# Mutating a nanobody against a SnoaL-like polyketide cyclase

The target was a SnoaL-like polyketide cyclase from Bacteroidales.

Target sequence: MNTNRQLIEQFLQFINTGDAAIGKPIISDDVIFYAPTSPEPMKGFEGYMGVLAMMRGAMPDIQWKIEETISEGDKILVRYTMTGTQTQPLMGMPATGKKICVTAMNIYEFKDGKIIREHGLPDMFSLLMQLGVIPAPGQ

Starting nanobody, numbered sequentially along its chain: QVQLVESGGGLVQAGDSLRLSCAASGRTFGLYQVGWFRQAPGKERERVASIFPSPGIPDYADSVKGRFTISRDNAKRTLYLQMNTLKPEDTAVYYCAAVDFGAEVYWGQGTQVTVSS

In silico complex, binder last:
């Protein structure tokens, strides 16, 4: 069995609940993560919790589903389907009440039984189209 | 902030090929999701193709699948759209776009593509 694979399953439980007690044992205190919100990497478990809380606050029903994984050495690429309903403001957008179903691609690095790096790549164009921020095809 | 400049538009015949380029300046190009949108007269702007920043996986509108190919060259800060087997319904102003997680969308000025029957 792949120990890094088990960490991803627990990480899924963490992000789908927002429960820090699930995430803290498997995420480095000094985790480095990348998101399209900044050209510079962000650091620290508390910073990670802040981004997750923002997303779960705007979409209380947000859920990630693992669609596939690709493992190589100490890295795992995970392709997710991310679903949710925006019922609260998100990044300056007022609550739209709209549902989203978008792809996200995340690369995780592992060391000593912990996640030490995440590079998160959500499909932002699809997200913005589904929230009505930019036009969708055939509208 | 990022600036986007499209080039390569023009007047072509149905069945022809055309390649659009989008030069980016400003922030690190490799961290953005980038894509091509188009707007025909009297219609809403629509996504044609987009590509993740890494590992560079493309996504296409159904109407262009198999005919158009999006690619990016992060070293040259350039986004491309190869358009093959052009049809009159592909006539539109084509826009390059980039987006960050803060939901800010940066648009180019647009380049006209006209496909005659």
């Amino acid at each position: 069995m792949n120990t890094n694979r088990q960490l991803i399953e627990q990480f899924l439980q963490f992000i789908n609940t927002g429960d820090a007690a699930i995430g803290k044992p498997i995420i480095s205190d000094d985790v480095i993560f990348y998101a399209p919100t900044s050209p510079e990497p962000m650091k620290g478990f508390e910073g990670y919790m802040g981004v997750l809380a923002m997303m779960r606050g705007a979409m209380p029903d947000i859920q990630w589903k693992i669609e596939e994984t690709i493992s190589e050495g100490d890295k795992i690429l995970v392709r997710y389907t991310m679903t949710g309903t925006q019922t609260q403001p998100l990044m300056g957008m007022p609550a739209t009440g709209k549902k989203i179903c978008v792809t996200a691609m995340n690369i995780y690095e592992f060391k000593d039984g912990k996640i030490i790096r995440e590079h998160g790549l959500p499909d932002m164009f699809s997200l913005l189209m589904q929230l009505g921020v930019i036009p969708a095809p055939g509208q | 902030q990022v600036q986007l400049v499209e080039s390569g538009g023009g007047l072509v015949q149905a069945g022809d090929s055309l390649r659009l380029s989008c030069a980016a300046s400003g922030r690190t190009f490799g961290l953005y999701q980038v894509g091509w949108f188009r707007q025909a007269p009297g219609k809403e702007r629509e996504r044609v193709a987009s590509i993740f920043p890494s590992p560079g996986i493309p996504d296409y509108a159904d109407s262009v699948k198999g005919r158009f190919t999006i690619s990016r060259d992060n070293a040259k800060r350039t986004l491309y759209l190869q358009m093959n087997t052009l049809k009159p319904e592909d006539t539109a102003v084509y826009y390059c776009a980039a987006v960050d997680f803060g939901a800010e969308v940066y648009w180019g000025q647009g380049t006209q593509v006209t496909v005659s029957s």

All structures were computed, and every statement about binding is a prediction from a modelled interface, not a measurement.

Trial 1. The nanobody received Q to N at position 33 in CDR1 and A to Y at position 103 in CDR3, and predicted affinity was far lower than at the start. Q33 had hydrogen-bonded to target D123 and the backbone of target M124 and F125, while A103 had rested on target M93 and L128. Asparagine may have been too short, or tyrosine too bulky, but the variant could not be placed reliably on the target.

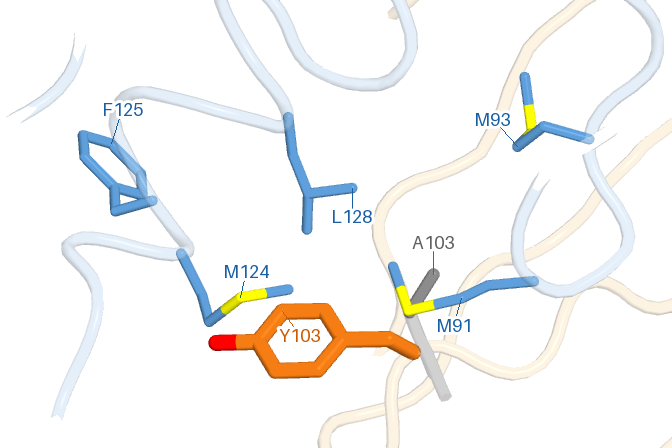
A to Y at position 103 is shown with the old side chain gray, the new one orange, and target residues including M93 and L128 blue. In every panel, a dashed line is a polar contact in that particular model; the text counts only contacts that most of the models share.

Trial 2. S to F at position 54, F to Y at position 101 and E to K at position 104 gave far higher predicted affinity than the starting design. In CDR2, S54 had only grazed target L121, whereas the larger F54 reached target I107, H119 and G120. Y101 kept its contacts with target P36 and T37 and added S38 and P39. Position 104 made no lasting contact with either side chain. Nanobody A103 lost target M93, but the unmutated Y32 gained packing on target P36 and L121 and a hydrogen bond to the P122 backbone. Broader aromatic packing probably helped, and all three mutations were carried forward.

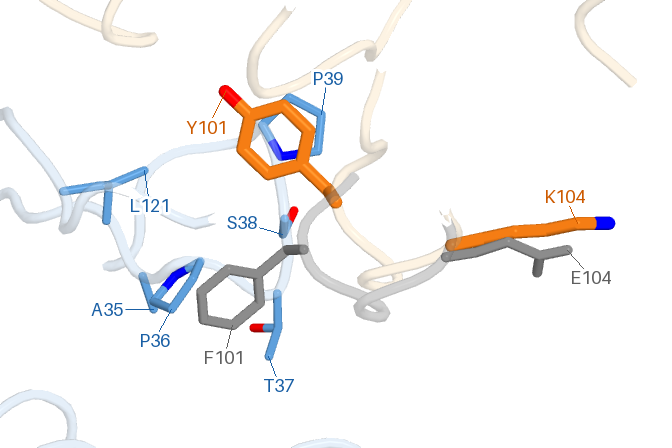
F to Y at position 101 and E to K at position 104 are shown with target P36 to P39, the old binder overlaid on the new pose.

Trial 3. With Q to K at position 33 and S to W at position 50, predicted affinity was much lower than for the best design so far. Both original residues had touched target F125, and no dependable complex emerged. Lysine might have paired with target D123 but cannot reproduce an amide's hydrogen bonding, and tryptophan may have crowded target F125.

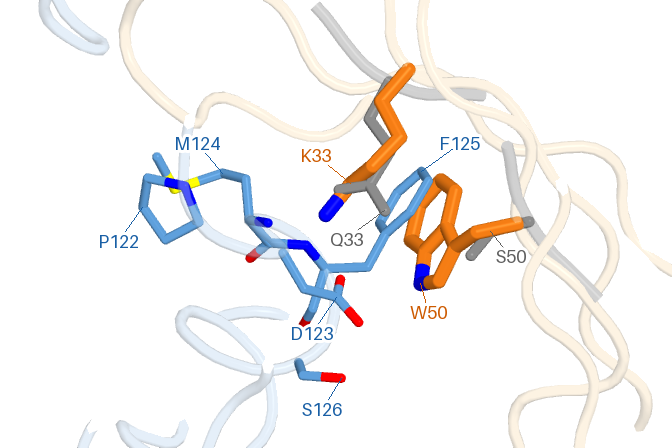
Q to K at position 33 and S to W at position 50 are overlaid on the earlier pose beside target D123 and F125.

Trial 4. F to Y at position 52, F to E at position 54 and Y to P at position 101 lowered predicted affinity sharply. Charged E54 lost the ring's packing on target I107, H119 and G120, and P101 retained only target S38 and P39. Nanobody L31 gained target P39, but Y32 lost the contacts it had acquired in trial 2, which probably added to the cost.

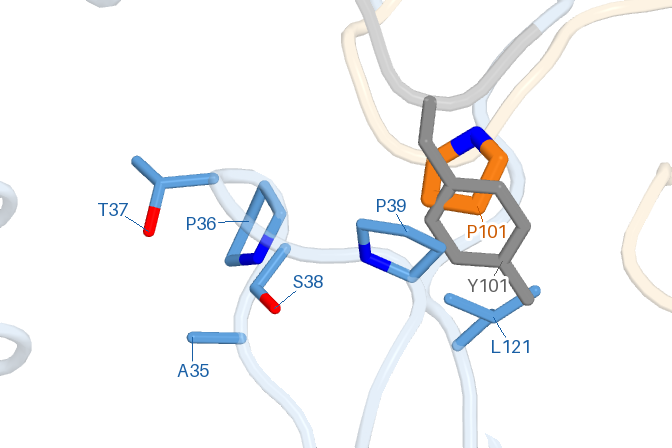
Y to P at position 101 is shown beside target P36 to P39.

Trial 5. After Y to F at position 32, V to I at position 99 and Y to K at position 101, predicted affinity was far lower. I99 added target L128, and K101 shifted to hydrogen-bond with the backbone of target Y34 and G120. F32, lacking tyrosine's hydroxyl, lost both the bond to target P122 and all steady packing, which may have outweighed those gains.

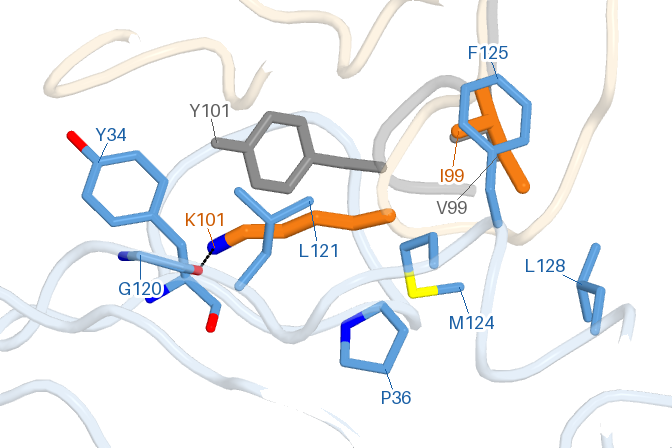
Y to K at position 101 and V to I at position 99 appear with target Y34, G120 and L128, the old binder overlaid on the new pose.

Trial 6. Combining F to W at position 52, A to S at position 98 and Y to T at position 101 gave much lower predicted affinity. W52 added target L121 and P122, while S98 remained at the margin of target F125. T101 lost target P36 and T37, and nanobody Y32 lost target L121, P122 and M124. The larger tryptophan may have competed with Y32 for the same surface.

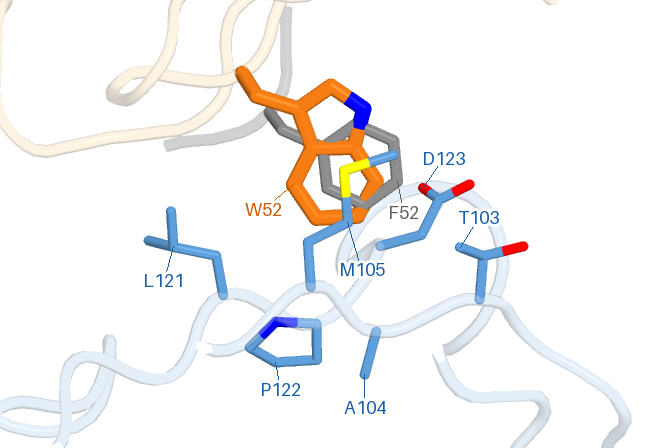
F to W at position 52 is shown with target M105, L121 and P122.

Trial 7. Y to V at position 32, Q to R at position 33 and Y to M at position 101 left predicted affinity far lower. The mutations removed both rings that had lain against target P36, along with the amide bonded to target D123. Without a trustworthy model of the complex, their effects could not be traced.

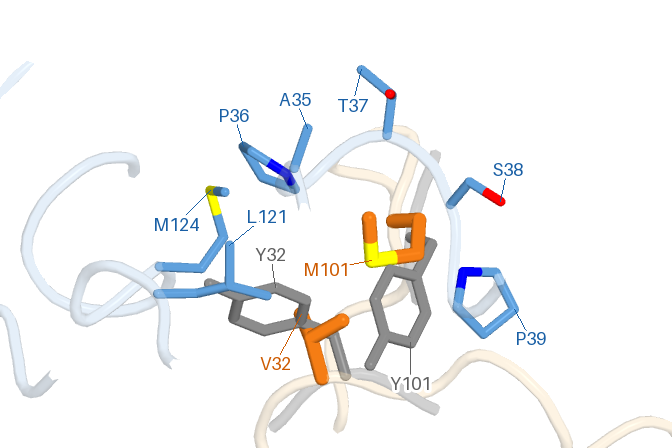
Y to M at position 101 and Y to V at position 32 are overlaid on the earlier pose near target P36 and L121.

Trial 8. The variant with Q to E at position 33, I to L at position 57 and Y to F at position 101 had much lower predicted affinity. Its position on the target was uncertain. I57 had only brushed target M105, and F101 preserved a ring, so repulsion between the new glutamate and target D123 was a plausible cause.

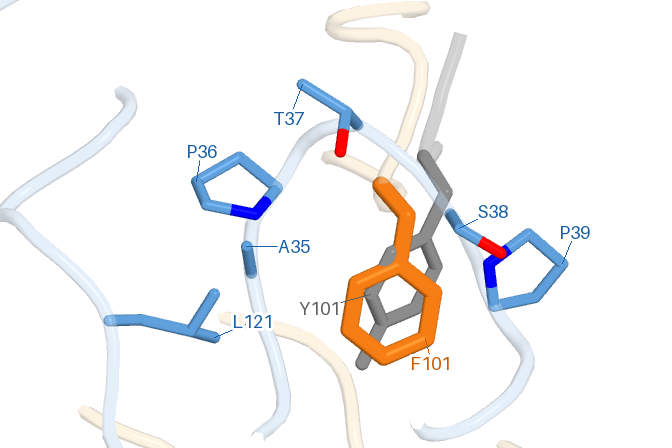
Y to F at position 101 is shown beside target P36 to P39.

Trial 9. Y to P at position 32, G to W at position 35 and F to Q at position 54 lowered predicted affinity greatly. No clear binding arrangement was found. The rings that had covered target P36 and I107 were gone, proline may have distorted CDR1, and tryptophan may not have fitted where glycine had sat near target F125.

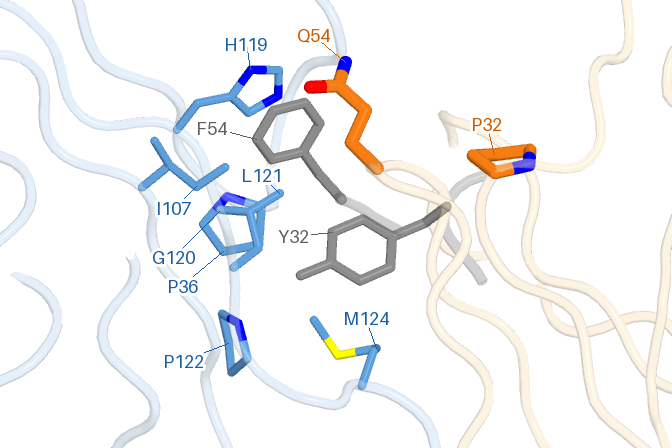
Y to P at position 32 and F to Q at position 54 are overlaid on the earlier pose with target P36, I107 and H119.

Trial 10. With F to Y at position 52 and F to Y at position 54, predicted affinity was higher than for the best design so far. F52 had packed against target T103, M105 and D123. Y52 lay against target M105, L121 and P122 and hydrogen-bonded to the backbone of P122 and D123. Y54 kept only target H119, but nanobody P55 gained target L121, and nanobody D59 no longer sat near the like charge of target D123. The new bonds and reduced repulsion may both have helped. Both mutations were kept.

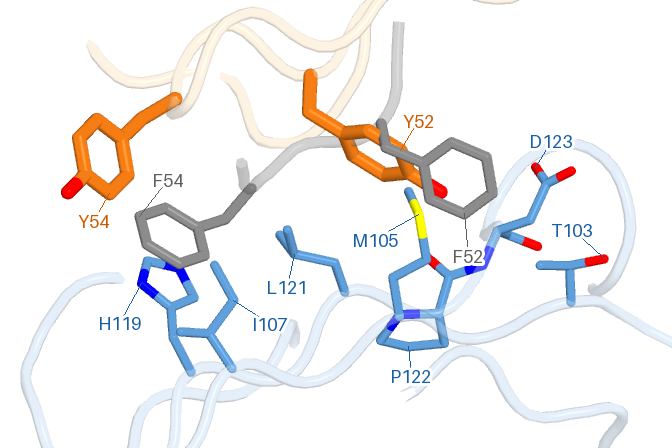
F to Y at positions 52 and 54 is shown with target M105, H119, P122 and D123.

Trial 11. Y to R at position 54, P to V at position 55 and A to P at position 103 produced higher predicted affinity. R54 touched target Y34 as well as H119, and V55 extended from target L121 to I107 and H119. P103 added target M91 and M124 to alanine's contact with L128. This wider, largely nonpolar packing apparently outweighed the loss of Y52's bond to target P122, I57's contact with target M105 and V99's with target M124. All three mutations were carried forward.

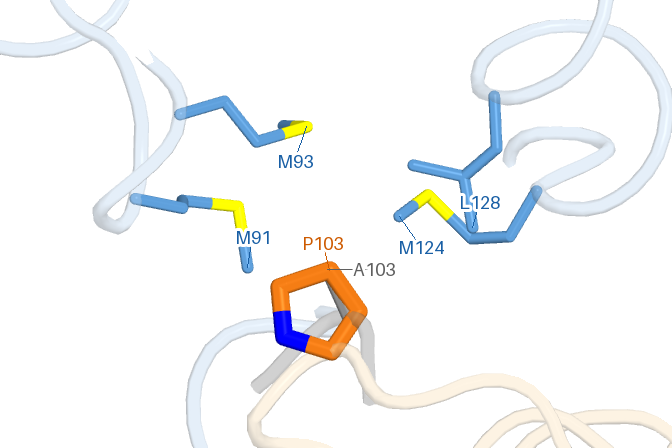
A to P at position 103 is shown with target M91, M124 and L128.

Trial 12. Following Y to Q at position 32, Q to N at position 33 and V to D at position 99, predicted affinity was far lower than for the best design so far. The complex could not be modelled reliably. The mutations altered both CDR1 residues bonded to the target backbone and put a charge where valine had met target F125 and L128, probably a poor setting for aspartate.

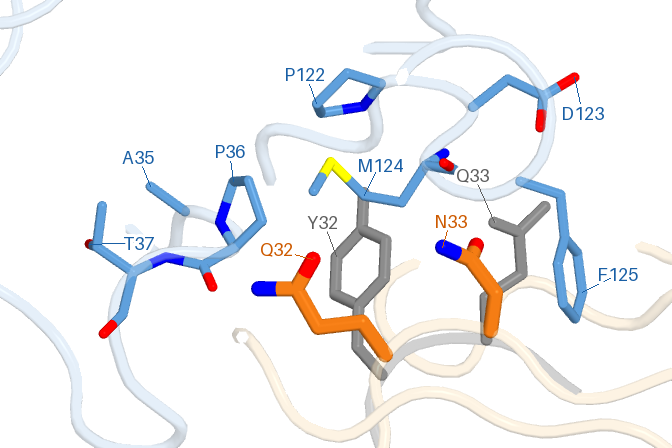
Y to Q at position 32 and Q to N at position 33 are overlaid on the earlier pose near target P36 and P122 to F125.

Trial 13. Y to F at position 52, R to K at position 54 and I to L at position 57 gave lower predicted affinity. F52 spread from target L121 onto T103, A104, M105 and D123. K54 exchanged target Y34 for L121, L57 moved from target I107 to M105, and nanobody V55 lost target H119. This mixture of gains and losses did not clearly explain the result.

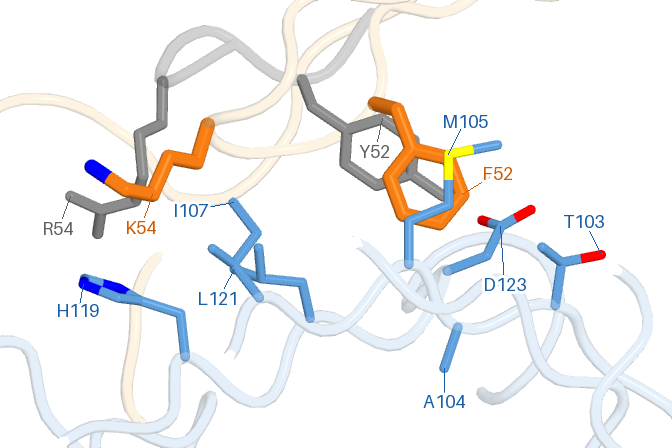
Y to F at position 52 and R to K at position 54 appear with target M105, H119 and L121, the old binder overlaid on the new pose.

Trial 14. Together, Y to F at position 32, Y to L at position 52 and R to G at position 54 made predicted affinity much lower. No credible placement emerged, perhaps because the variant lacked Y32's hydroxyl, Y52's ring against target L121, and the side chain that had reached target Y34 and H119.

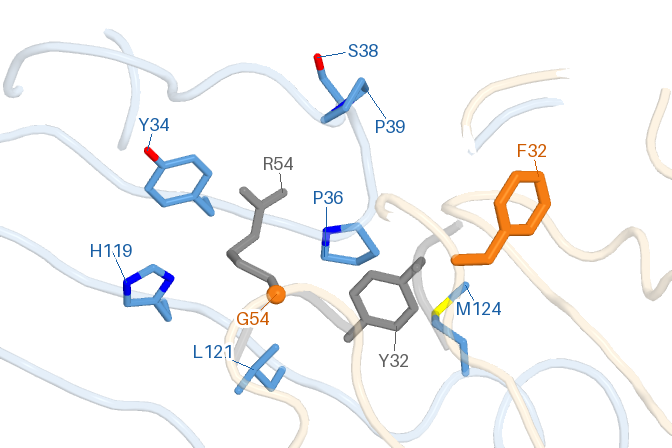
Y to F at position 32 and R to G at position 54 are overlaid on the earlier pose with target Y34, P36 and H119.

Trial 15. For G to F at position 35, Y to Q at position 52 and A to G at position 97, predicted affinity was far lower. A97 had pressed against target F125, with G35 just in reach. Adding a ring and removing a methyl group may have spoiled that pocket, although the modelled complex was too uncertain to tell.

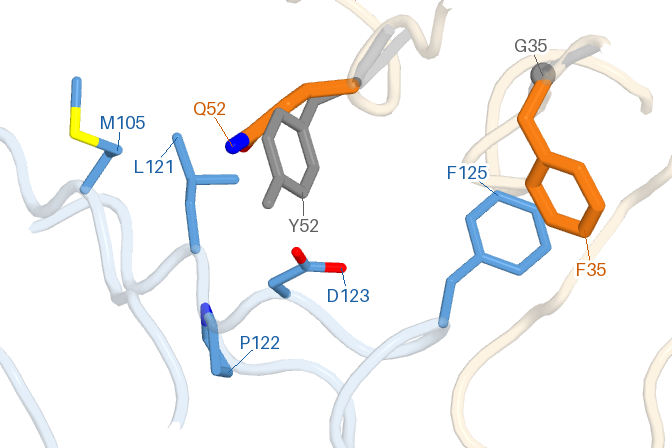
Y to Q at position 52 and G to F at position 35 are overlaid on the earlier pose near target L121 and F125.

Trial 16. I to L at position 57 and G to S at position 102 lowered predicted affinity sharply. L57 again traded target I107 for M105, and S102, like glycine, only skimmed target M91. Nanobody Y52 and P53 gained contacts, but Y32 lost target P36, M124 and its bond to P122. Serine may have reshaped CDR3 and disturbed Y32, though it was not tested alone.

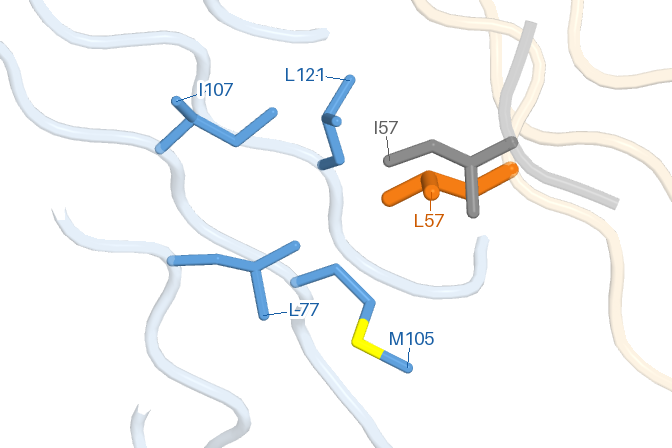
I to L at position 57 is shown with target M105 and I107.

Trial 17. G to D at position 35, A to G at position 98 and V to S at position 105 resulted in much lower predicted affinity. No binding orientation was well supported. Aspartate probably suited the surroundings of target F125 poorly, and serine removed the nonpolar side chain that had met target I134.

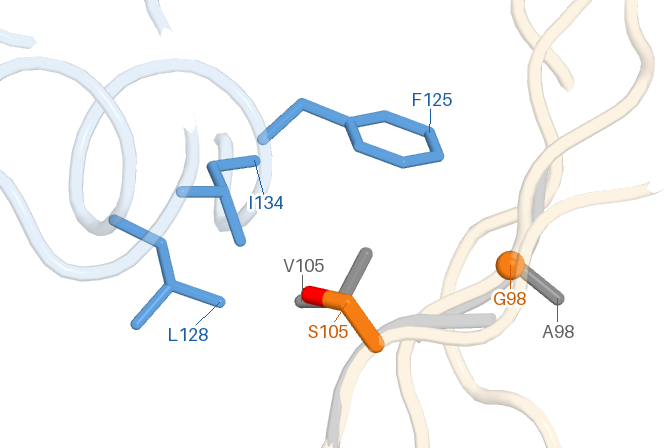
V to S at position 105 and A to G at position 98 are overlaid on the earlier pose with target F125, L128 and I134.

The best design overall came from trial 11, with a confidently modelled interface and far higher predicted affinity than the start. It carried Y52, R54, V55, Y101, P103 and K104.

Final sequence: QVQLVESGGGLVQAGDSLRLSCAASGRTFGLYQVGWFRQAPGKERERVASIYPRVGIPDYADSVKGRFTISRDNAKRTLYLQMNTLKPEDTAVYYCAAVDYGPKVYWGQGTQVTVSS

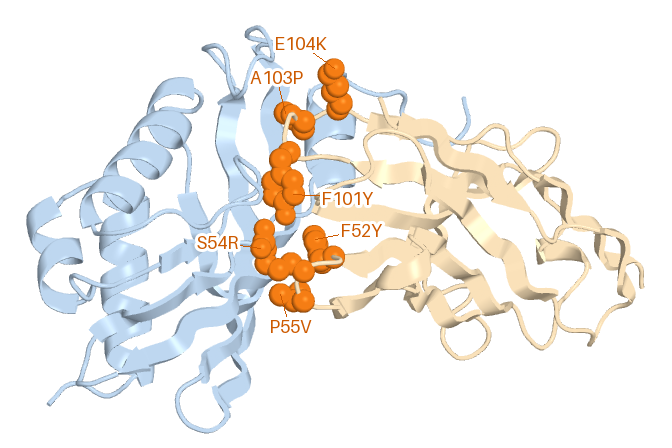
The final complex is shown with the target pale blue, the nanobody pale orange and the mutated side chains as orange spheres.

Because mutations always came in groups, preferences at single positions are inferences. The predictions favored Y32 and Q33 hydrogen-bonding to the target stretch from P122 to F125, with nanobody R47 forming a salt bridge to target D123. Around target F125, they favored aromatic F37, small S50 and A97, and nonpolar V99. The preferred surrounding contacts were Y101 along target P36 to P39, compact P103 against target M91, M124 and L128, and aromatic Y52, long R54 and branched V55 and I57 across target Y34, I107, H119 and L121. The predictions argued against replacing Q33 or Y101, adding bulk or charge near target F125, and making any change that cost Y32 its bond to the target backbone.